The target is a DUF6841 domain-containing protein from Halobacteria.

Target sequence: MDTERAVRKFVHDYGETFSDGDPEAVAANFHEPALLVAESVRTLETRDAVEDIFAAILDSLAERGYAYSEAEAVDVEVVADDRARGRVRWVRYTADDEVLERLVTTHVFRRTGDGWKMVVLLPHD

Starting nanobody (VHH), numbered sequentially along the chain: QLQLVESGGGLVQAGGSMRLSCAASRNIDFYSMGWHRQAPGKQRELVAKIDDDGTDYADSVKGRFTISRDNTKNTVYLQMNSLKVEDTAVYYCAARLDFPKTDYWGQGTQVTVSS

Folding the sequences together gives this model.
Amino acid sequence: MDTERAVRKFVHDYGETFSDGDPEAVAANFHEPALLVAESVRTLETRDAVEDIFAAILDSLAERGYAYSEAEAVDVEVVADDRARGRVRWVRYTADDEVLERLVTTHVFRRTGDGWKMVVLLPHD
Amino acid sequence: QLQLVESGGGLVQAGGSMRLSCAASRNIDFYSMGWHRQAPGKQRELVAKIDDDGTDYADSVKGRFTISRDNTKNTVYLQMNSLKVEDTAVYYCAARLDFPKTDYWGQGTQVTVSS
Repeated sequence: MDTERAVRKFVHDYGETFSDGDPEAVAANFHEPALLVAESVRTLETRDAVEDIFAAILDSLAERGYAYSEAEAVDVEVVADDRARGRVRWVRYTADDEVLERLVTTHVFRRTGDGWKMVVLLPHD
Repeated sequence: QLQLVESGGGLVQAGGSMRLSCAASRNIDFYSMGWHRQAPGKQRELVAKIDDDGTDYADSVKGRFTISRDNTKNTVYLQMNSLKVEDTAVYYCAARLDFPKTDYWGQGTQVTVSS
């Protein structure tokens, strides 16, 4: 599987894992350390730190009726055999298949011995 | 679901002191925490906030009120000194998650300052 195809698969697999709503499983997709770059910049030194913040994120989404995500568009640029960047357009849905929201994220990916991981997650406004 | 429960309110004489507490149902490390108040007939206003960058206060309370947090107890405090009748309000604990942008509010605790 070429690098671009592997990263695209990783993005889709991450979307399915996120949709399952298990913060520990979501955290396994992240590099140690990782960065969440939103209104504030948070350095997530460990997988436990990633799990904690994604528990809060997933809980907030669940309160709004979130059920699952789909990646409408995945734009990947491979910059080395073990590094890539991506831009993903997500649609979030309720259990009734109604659109809850749309968002775009930018990512930095790195291949490790345990597979591809997200080093940076940057949600767009 | 994040729940916030305020306590410590009540009746106090002007010039007195009071400490409000806000207990959170989960780890508050990732939230911007704050206190707001709403006096009768007025809009709710920010009193104090605390996040990773520090603290900020409304001009009307600077030097008299202090916000603090104890992350091991998931609790935020508001120490209110030199209380004035104008401080009479319902005080609300608030938390903000910046991604996704989400605000959480407590039920509020009444503070009444008598002359």

All structures and binding effects described here come from computation, not from measurement.

The first candidate carries F99V in CDR3, where the binder's Phe99 rests against Leu103 and Pro123 of the target. Predicted binding goes down relative to the starting design, which remains the reference, meaning the best design so far. Val99 keeps the contact with Pro123 but loses Leu103, so it is probably too short to cover this hydrophobic patch.

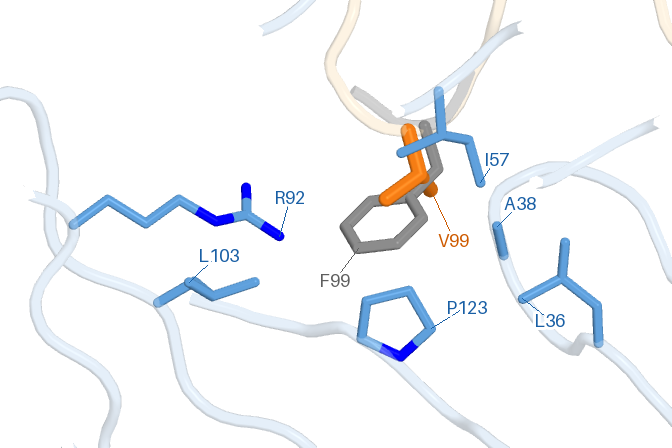
F99V, with the old side chain in gray, the new one in orange and target residues, including Leu103 and Pro123, in blue. Here and below, any dashes link polar atoms that lie close in one sampled model; the description keeps to bonds found in a majority of the models.

D98E changes the neighboring Asp98, which hydrogen bonds to the side chain and backbone of target Ser40 and lies against the like-charged Glu39. In this variant, modelled recognition of the target improves, and it becomes the reference. Glu98 keeps both bonds to Ser40 and adds one to the backbone of Glu39. The extra methylene seems to let the carboxylate reach more of this loop's backbone, although the two negative charges remain close.

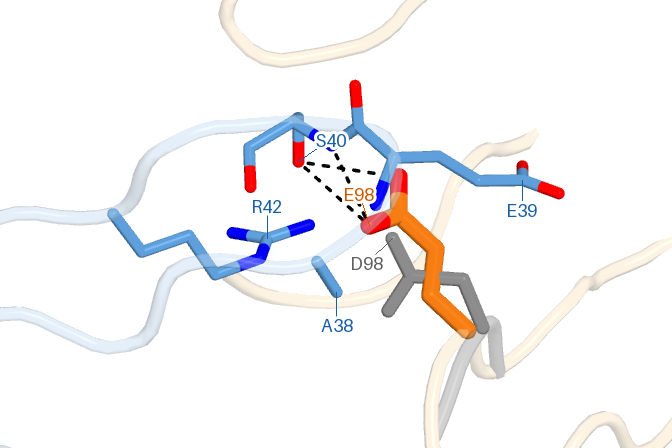
D98E beside target Ala38, Glu39, Ser40 and Arg42.

T102S removes a methyl group from Thr102 in CDR3, which both hydrogen bonds to target Ser60 and sits snugly against it. With this mutation on the binder, computed binding is down against the reference, so threonine stays. Ser102 retains the hydrogen bond without the packing. That loss may explain the result, even though binder Asp29 gains a backbone hydrogen bond to target Arg42.

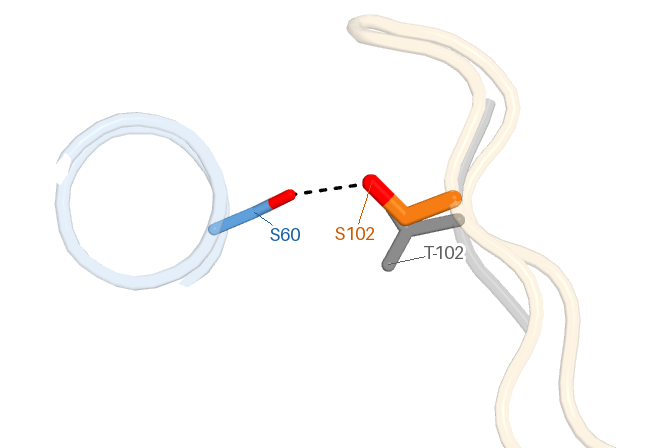
T102S next to target Ser60.

D52W modifies the binder's Asp52, a CDR2 residue that forms a salt bridge with target Arg42. Predicted affinity holds about steady, and the mutation is not kept. Trp52 lies against target Ser40 and Arg42, and binder Pro100 gains contact with target Ser60. Meanwhile, binder Phe30 loses its backbone bond to Arg42, and binder Leu97 parts from target Ile57. The gains and losses plausibly cancel.

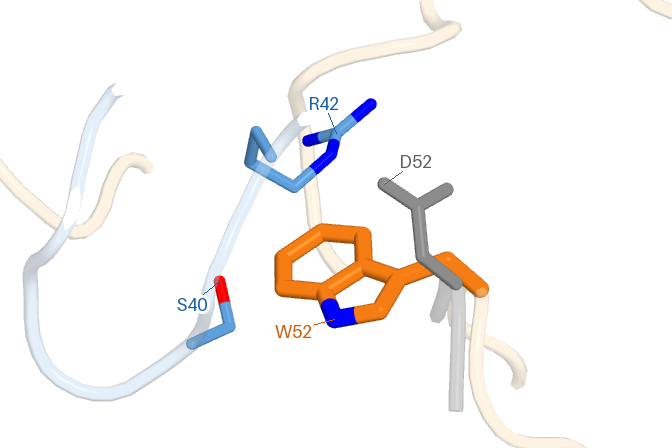
D52W on the binder, with target Ser40 and Arg42.

Y104H replaces Tyr104 of CDR3, which leans on target Glu63 and hydrogen bonds to it. Expected binding goes down sharply, and the reference is unchanged. The variant cannot be placed on the target with confidence, so its contacts are unknown. Histidine is shorter than tyrosine and may be unable to supply the ring contact and the hydrogen bond together.

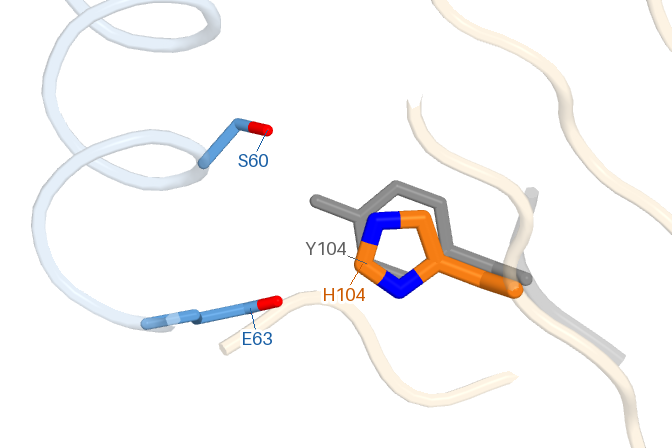
Y104H near target Ser60 and Glu63.

F30L alters CDR1, where Phe30 touches the target's Arg42, Asp52 and Ile53 and makes a backbone hydrogen bond to Arg42. The mutation appears strongly detrimental to predicted binding and is dropped. No reliable bound arrangement emerges for Leu30. Its branched side chain may fit this surface poorly, but there are no contacts to check that against.

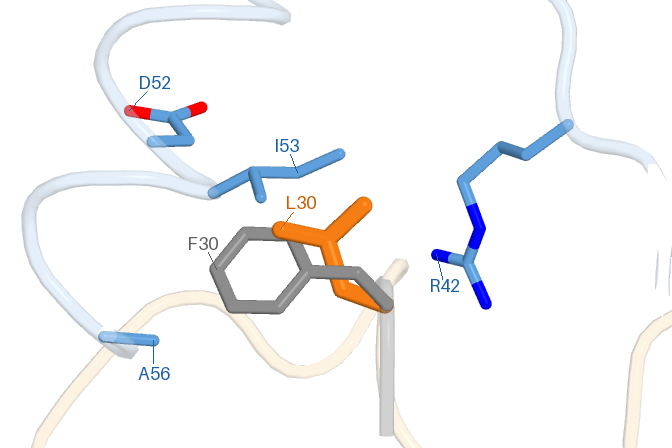
F30L among target Arg42, Asp52, Ile53 and Ala56.

F99M puts a flexible side chain in place of the CDR3 ring that covers target Leu103 and Pro123. What happens to computed binding is that it falls steeply, so Phe99 stays. The modelled complex is too uncertain to assign contacts to Met99. Taken with the valine result, this suggests that the patch needs a broad, rigid ring and that hydrophobicity alone is not enough.

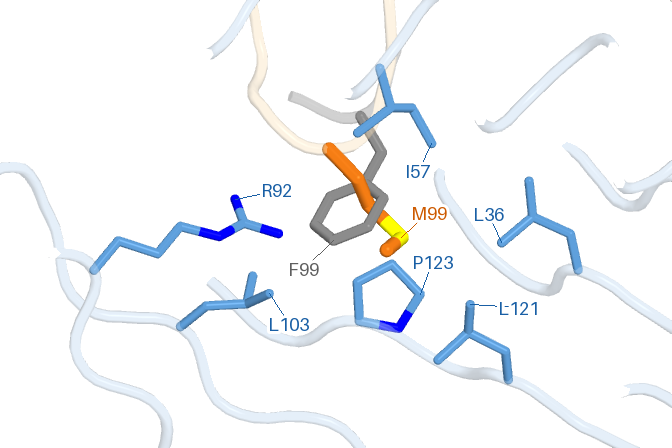
F99M with target Leu36, Ile57, Arg92, Leu103, Leu121 and Pro123.

K101Y exchanges Lys101 of CDR3, which is salt-bridged to target Glu39, for an aromatic residue. Predicted recognition of the target is poorer than in the reference, and lysine is retained. Tyr101 finds no lasting contact, and the salt bridge from binder Arg96 to Glu39 also disappears. Leaving this acidic target residue without either positive partner is the likely cost.

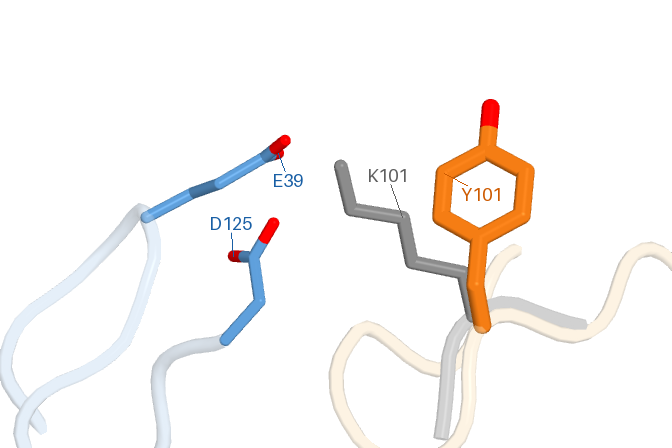
K101Y with target Glu39 and Asp125.

F30P substitutes proline for the CDR1 phenylalanine that lies against target Arg42, Asp52 and Ile53. With it on the binder, modelled binding is up, and the reference now carries F30P+D98E. Pro30 keeps the backbone bond to Arg42 and the contacts with Asp52 and Ile53, and trades packing against Arg42 for target Ala56. Binder Asp29 also gains a backbone bond to Arg42. Since leucine fares badly here, the benefit probably reflects proline's compact ring and its restraint of the loop.

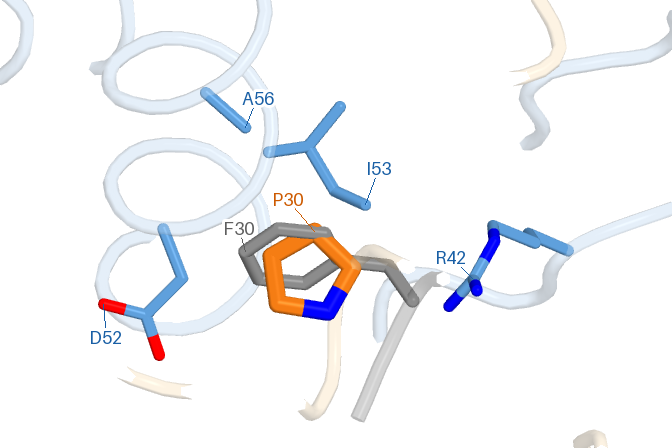
F30P facing target Arg42, Asp52, Ile53 and Ala56.

Through K101N, the binder receives a short, neutral amide in place of the lysine paired with target Glu39. Its predicted affinity falls, and the reference stands. Asn101 only grazes Glu39, and binder Thr102 no longer presses against target Ser60. As with tyrosine, the missing salt bridge is a reasonable explanation.

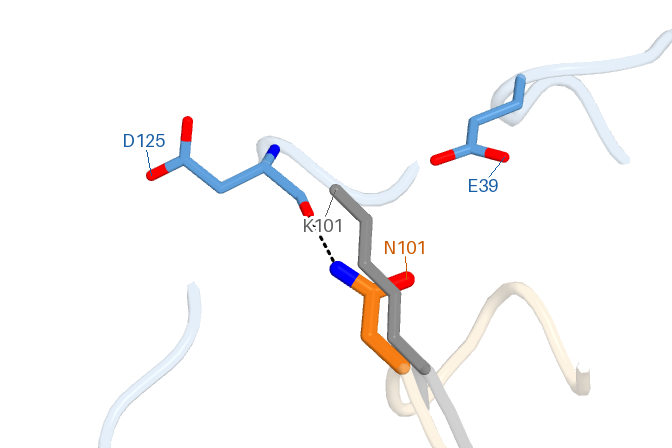
K101N alongside target Glu39 and Asp125.

L97F enlarges Leu97, the CDR3 residue seated on Ala56 and Ile57 of a target helix. Computed binding drops a long way, so leucine stays. There is no dependable model of how the variant sits on the target. The space against the helix may simply be too tight for a phenyl ring.

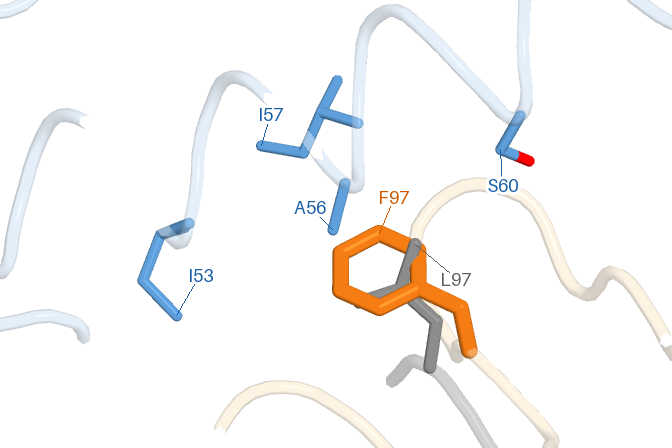
L97F by target Ile53, Ala56, Ile57 and Ser60.

D29Y replaces Asp29 in CDR1, whose only contact is a backbone hydrogen bond to target Arg42. The mutation appears beneficial to predicted binding, making D29Y+F30P+D98E the reference. Tyr29 keeps that bond and spreads across the target's Arg42, Ala49, Asp52 and Ile53. The gain could come from the added surface, from removing a negative charge near target Asp52, or from both.

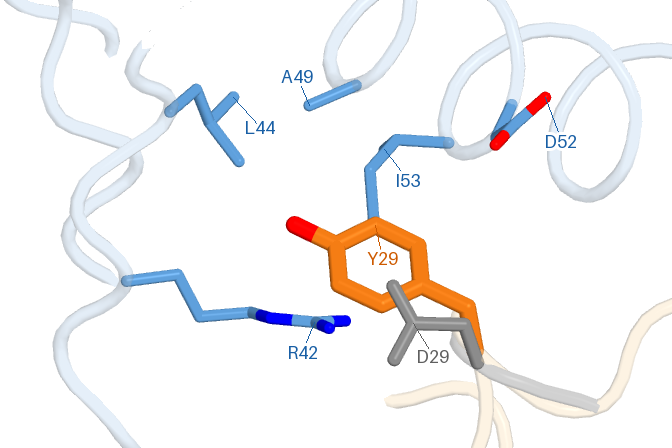
D29Y with target Arg42, Leu44, Ala49, Asp52 and Ile53.

N27L changes Asn27, a CDR1 residue that hydrogen bonds to the target's Asp52. Expected binding stays about where it is, and the reference keeps asparagine. Leu27 rests against that same aspartate, while binder Pro30 loses touch with it. The hydrogen bond seems either to contribute little or to be replaceable by packing.

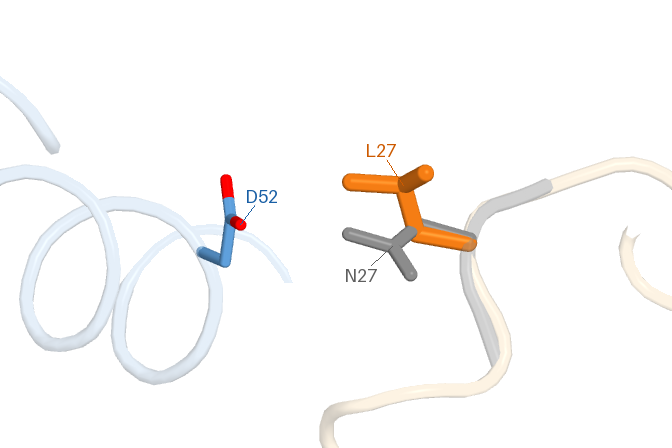
N27L beside the target's Asp52.

K101S shortens binder Lys101, which in the model of the current reference only brushes target Asp125. Predicted recognition is roughly equal to that of the reference, and the mutation is not adopted. Ser101 has no stable partner, and binder Thr102 loses its packing against target Ser60, here without evident cost. Unlike the tyrosine and asparagine candidates, this one starts from a lysine that is not bridged to target Glu39, which may be why it is tolerated.

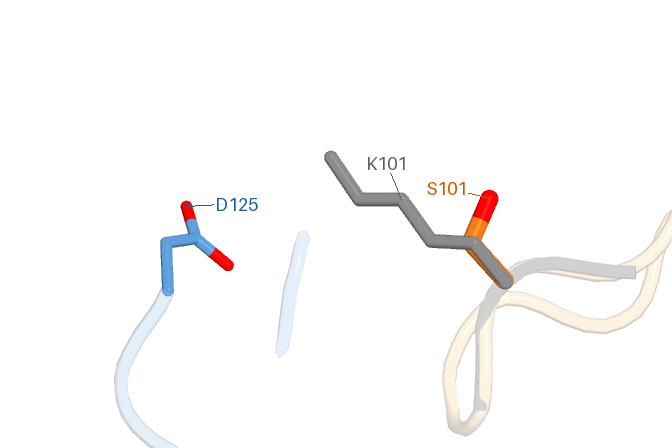
K101S near target Asp125.

Y29K puts a positive charge where binder Tyr29 covers target Arg42, Ala49, Asp52 and Ile53. Computed binding is flat against the reference, so tyrosine remains. Lys29 keeps the backbone bond to Arg42 and exchanges the ring's packing for a salt bridge with target Asp52. Two very different residues thus serve about equally, which suggests that avoiding a negative charge here is part of what matters.

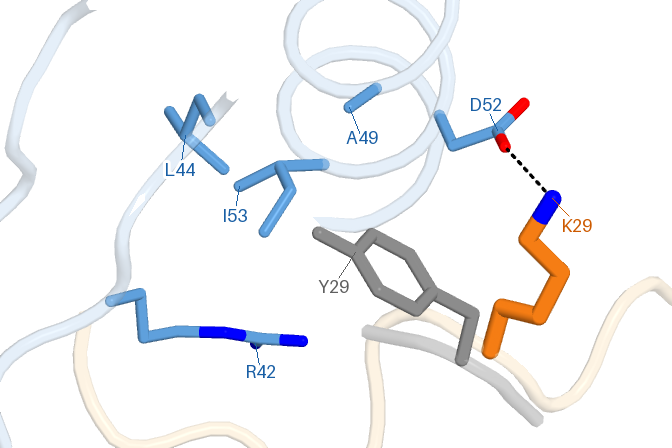
Y29K among target Arg42, Leu44, Ala49, Asp52 and Ile53.

D53N modifies the binder at Asp53 in CDR2, which makes only glancing contact with target Ser40 and Val41. Predicted affinity rises, and the mutation joins the reference. Asn53 hydrogen bonds to the backbone of Val41, while binder Tyr29 stops packing against target Arg42. An amide can donate a hydrogen bond to a backbone carbonyl where a carboxylate cannot, which probably accounts for the gain.

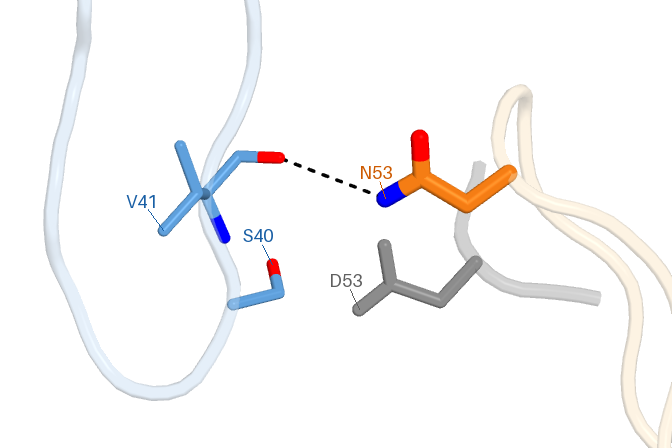
D53N next to target Ser40 and Val41.

P30W places a bulky indole at binder Pro30, which touches target Asp52, Ile53 and Ala56 and has a backbone bond to Arg42. Modelled binding goes down by a large margin, and proline stays. Trp30 keeps the backbone bond, lies against target Arg42, Leu44, Ala49, Asp52 and Ile53, and hydrogen bonds to that aspartate. Binder Pro100 gains contact with target Ser60 and Arg64, and binder Lys101 gains a backbone bond to Arg64. However, binder Tyr29 comes away from target Ala49, Asp52 and Ile53. The contacts alone do not explain so large a drop, though tryptophan may displace its neighbor and undo the loop shape that proline supports.

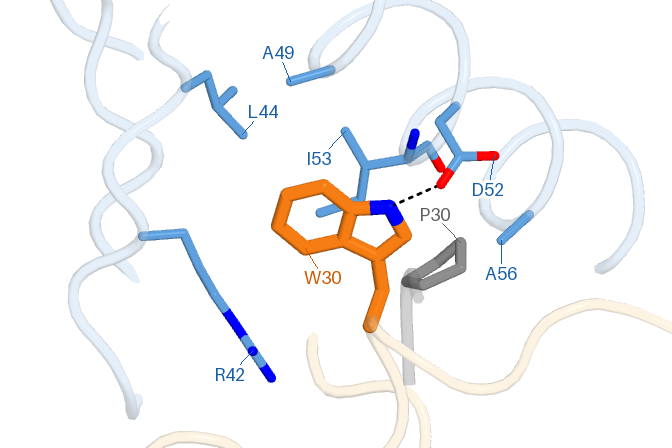
P30W with target Arg42, Leu44, Ala49, Asp52, Ile53 and Ala56.

The best candidate of the series is D29Y+F30P+D53N+D98E. Its predicted binding is far better than that of the starting design, and its interface is modelled with confidence.

Final sequence: QLQLVESGGGLVQAGGSMRLSCAASRNIYPYSMGWHRQAPGKQRELVAKIDDNGTDYADSVKGRFTISRDNTKNTVYLQMNSLKVEDTAVYYCAARLEFPKTDYWGQGTQVTVSS

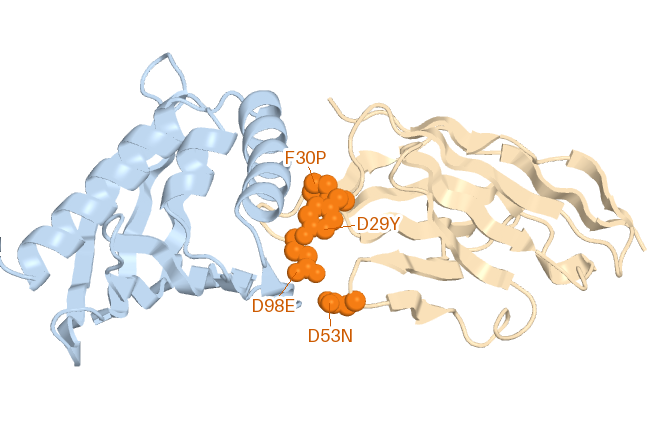
The whole final complex, with the target in pale blue, the binder in pale orange and the side chains that differ from the start as orange spheres.

For this target, the predictions favor a CDR3 with closely fitted hydrophobic side chains: Leu97 on target Ala56 and Ile57, and the Phe99 ring on target Leu103 and Pro123. Around them, they favor Glu98 reaching the target backbone at Glu39 and Ser40, with Thr102 and Tyr104 each combining a hydrogen bond with packing, on target Ser60 and Glu63 respectively. Binder Lys101 is worth keeping near target Glu39, although its salt bridge comes and goes between models. Binder Arg26, Arg96 and Pro100 also lie in the interface, but their importance is untested.

In CDR1, the predictions favor a compact proline at position 30 and tyrosine or lysine at 29, with both positions making backbone bonds to target Arg42. In CDR2, they favor a neutral hydrogen bond donor at 53, facing target Val41. Binder positions 27 and 52 each tolerate the one replacement tried. The changes to avoid, by these predictions, are leucine or tryptophan at 30, phenylalanine at 97, valine or methionine at 99, tyrosine or asparagine at 101, shorter side chains at 98, 102 and 104, and aspartate at 29 or 53.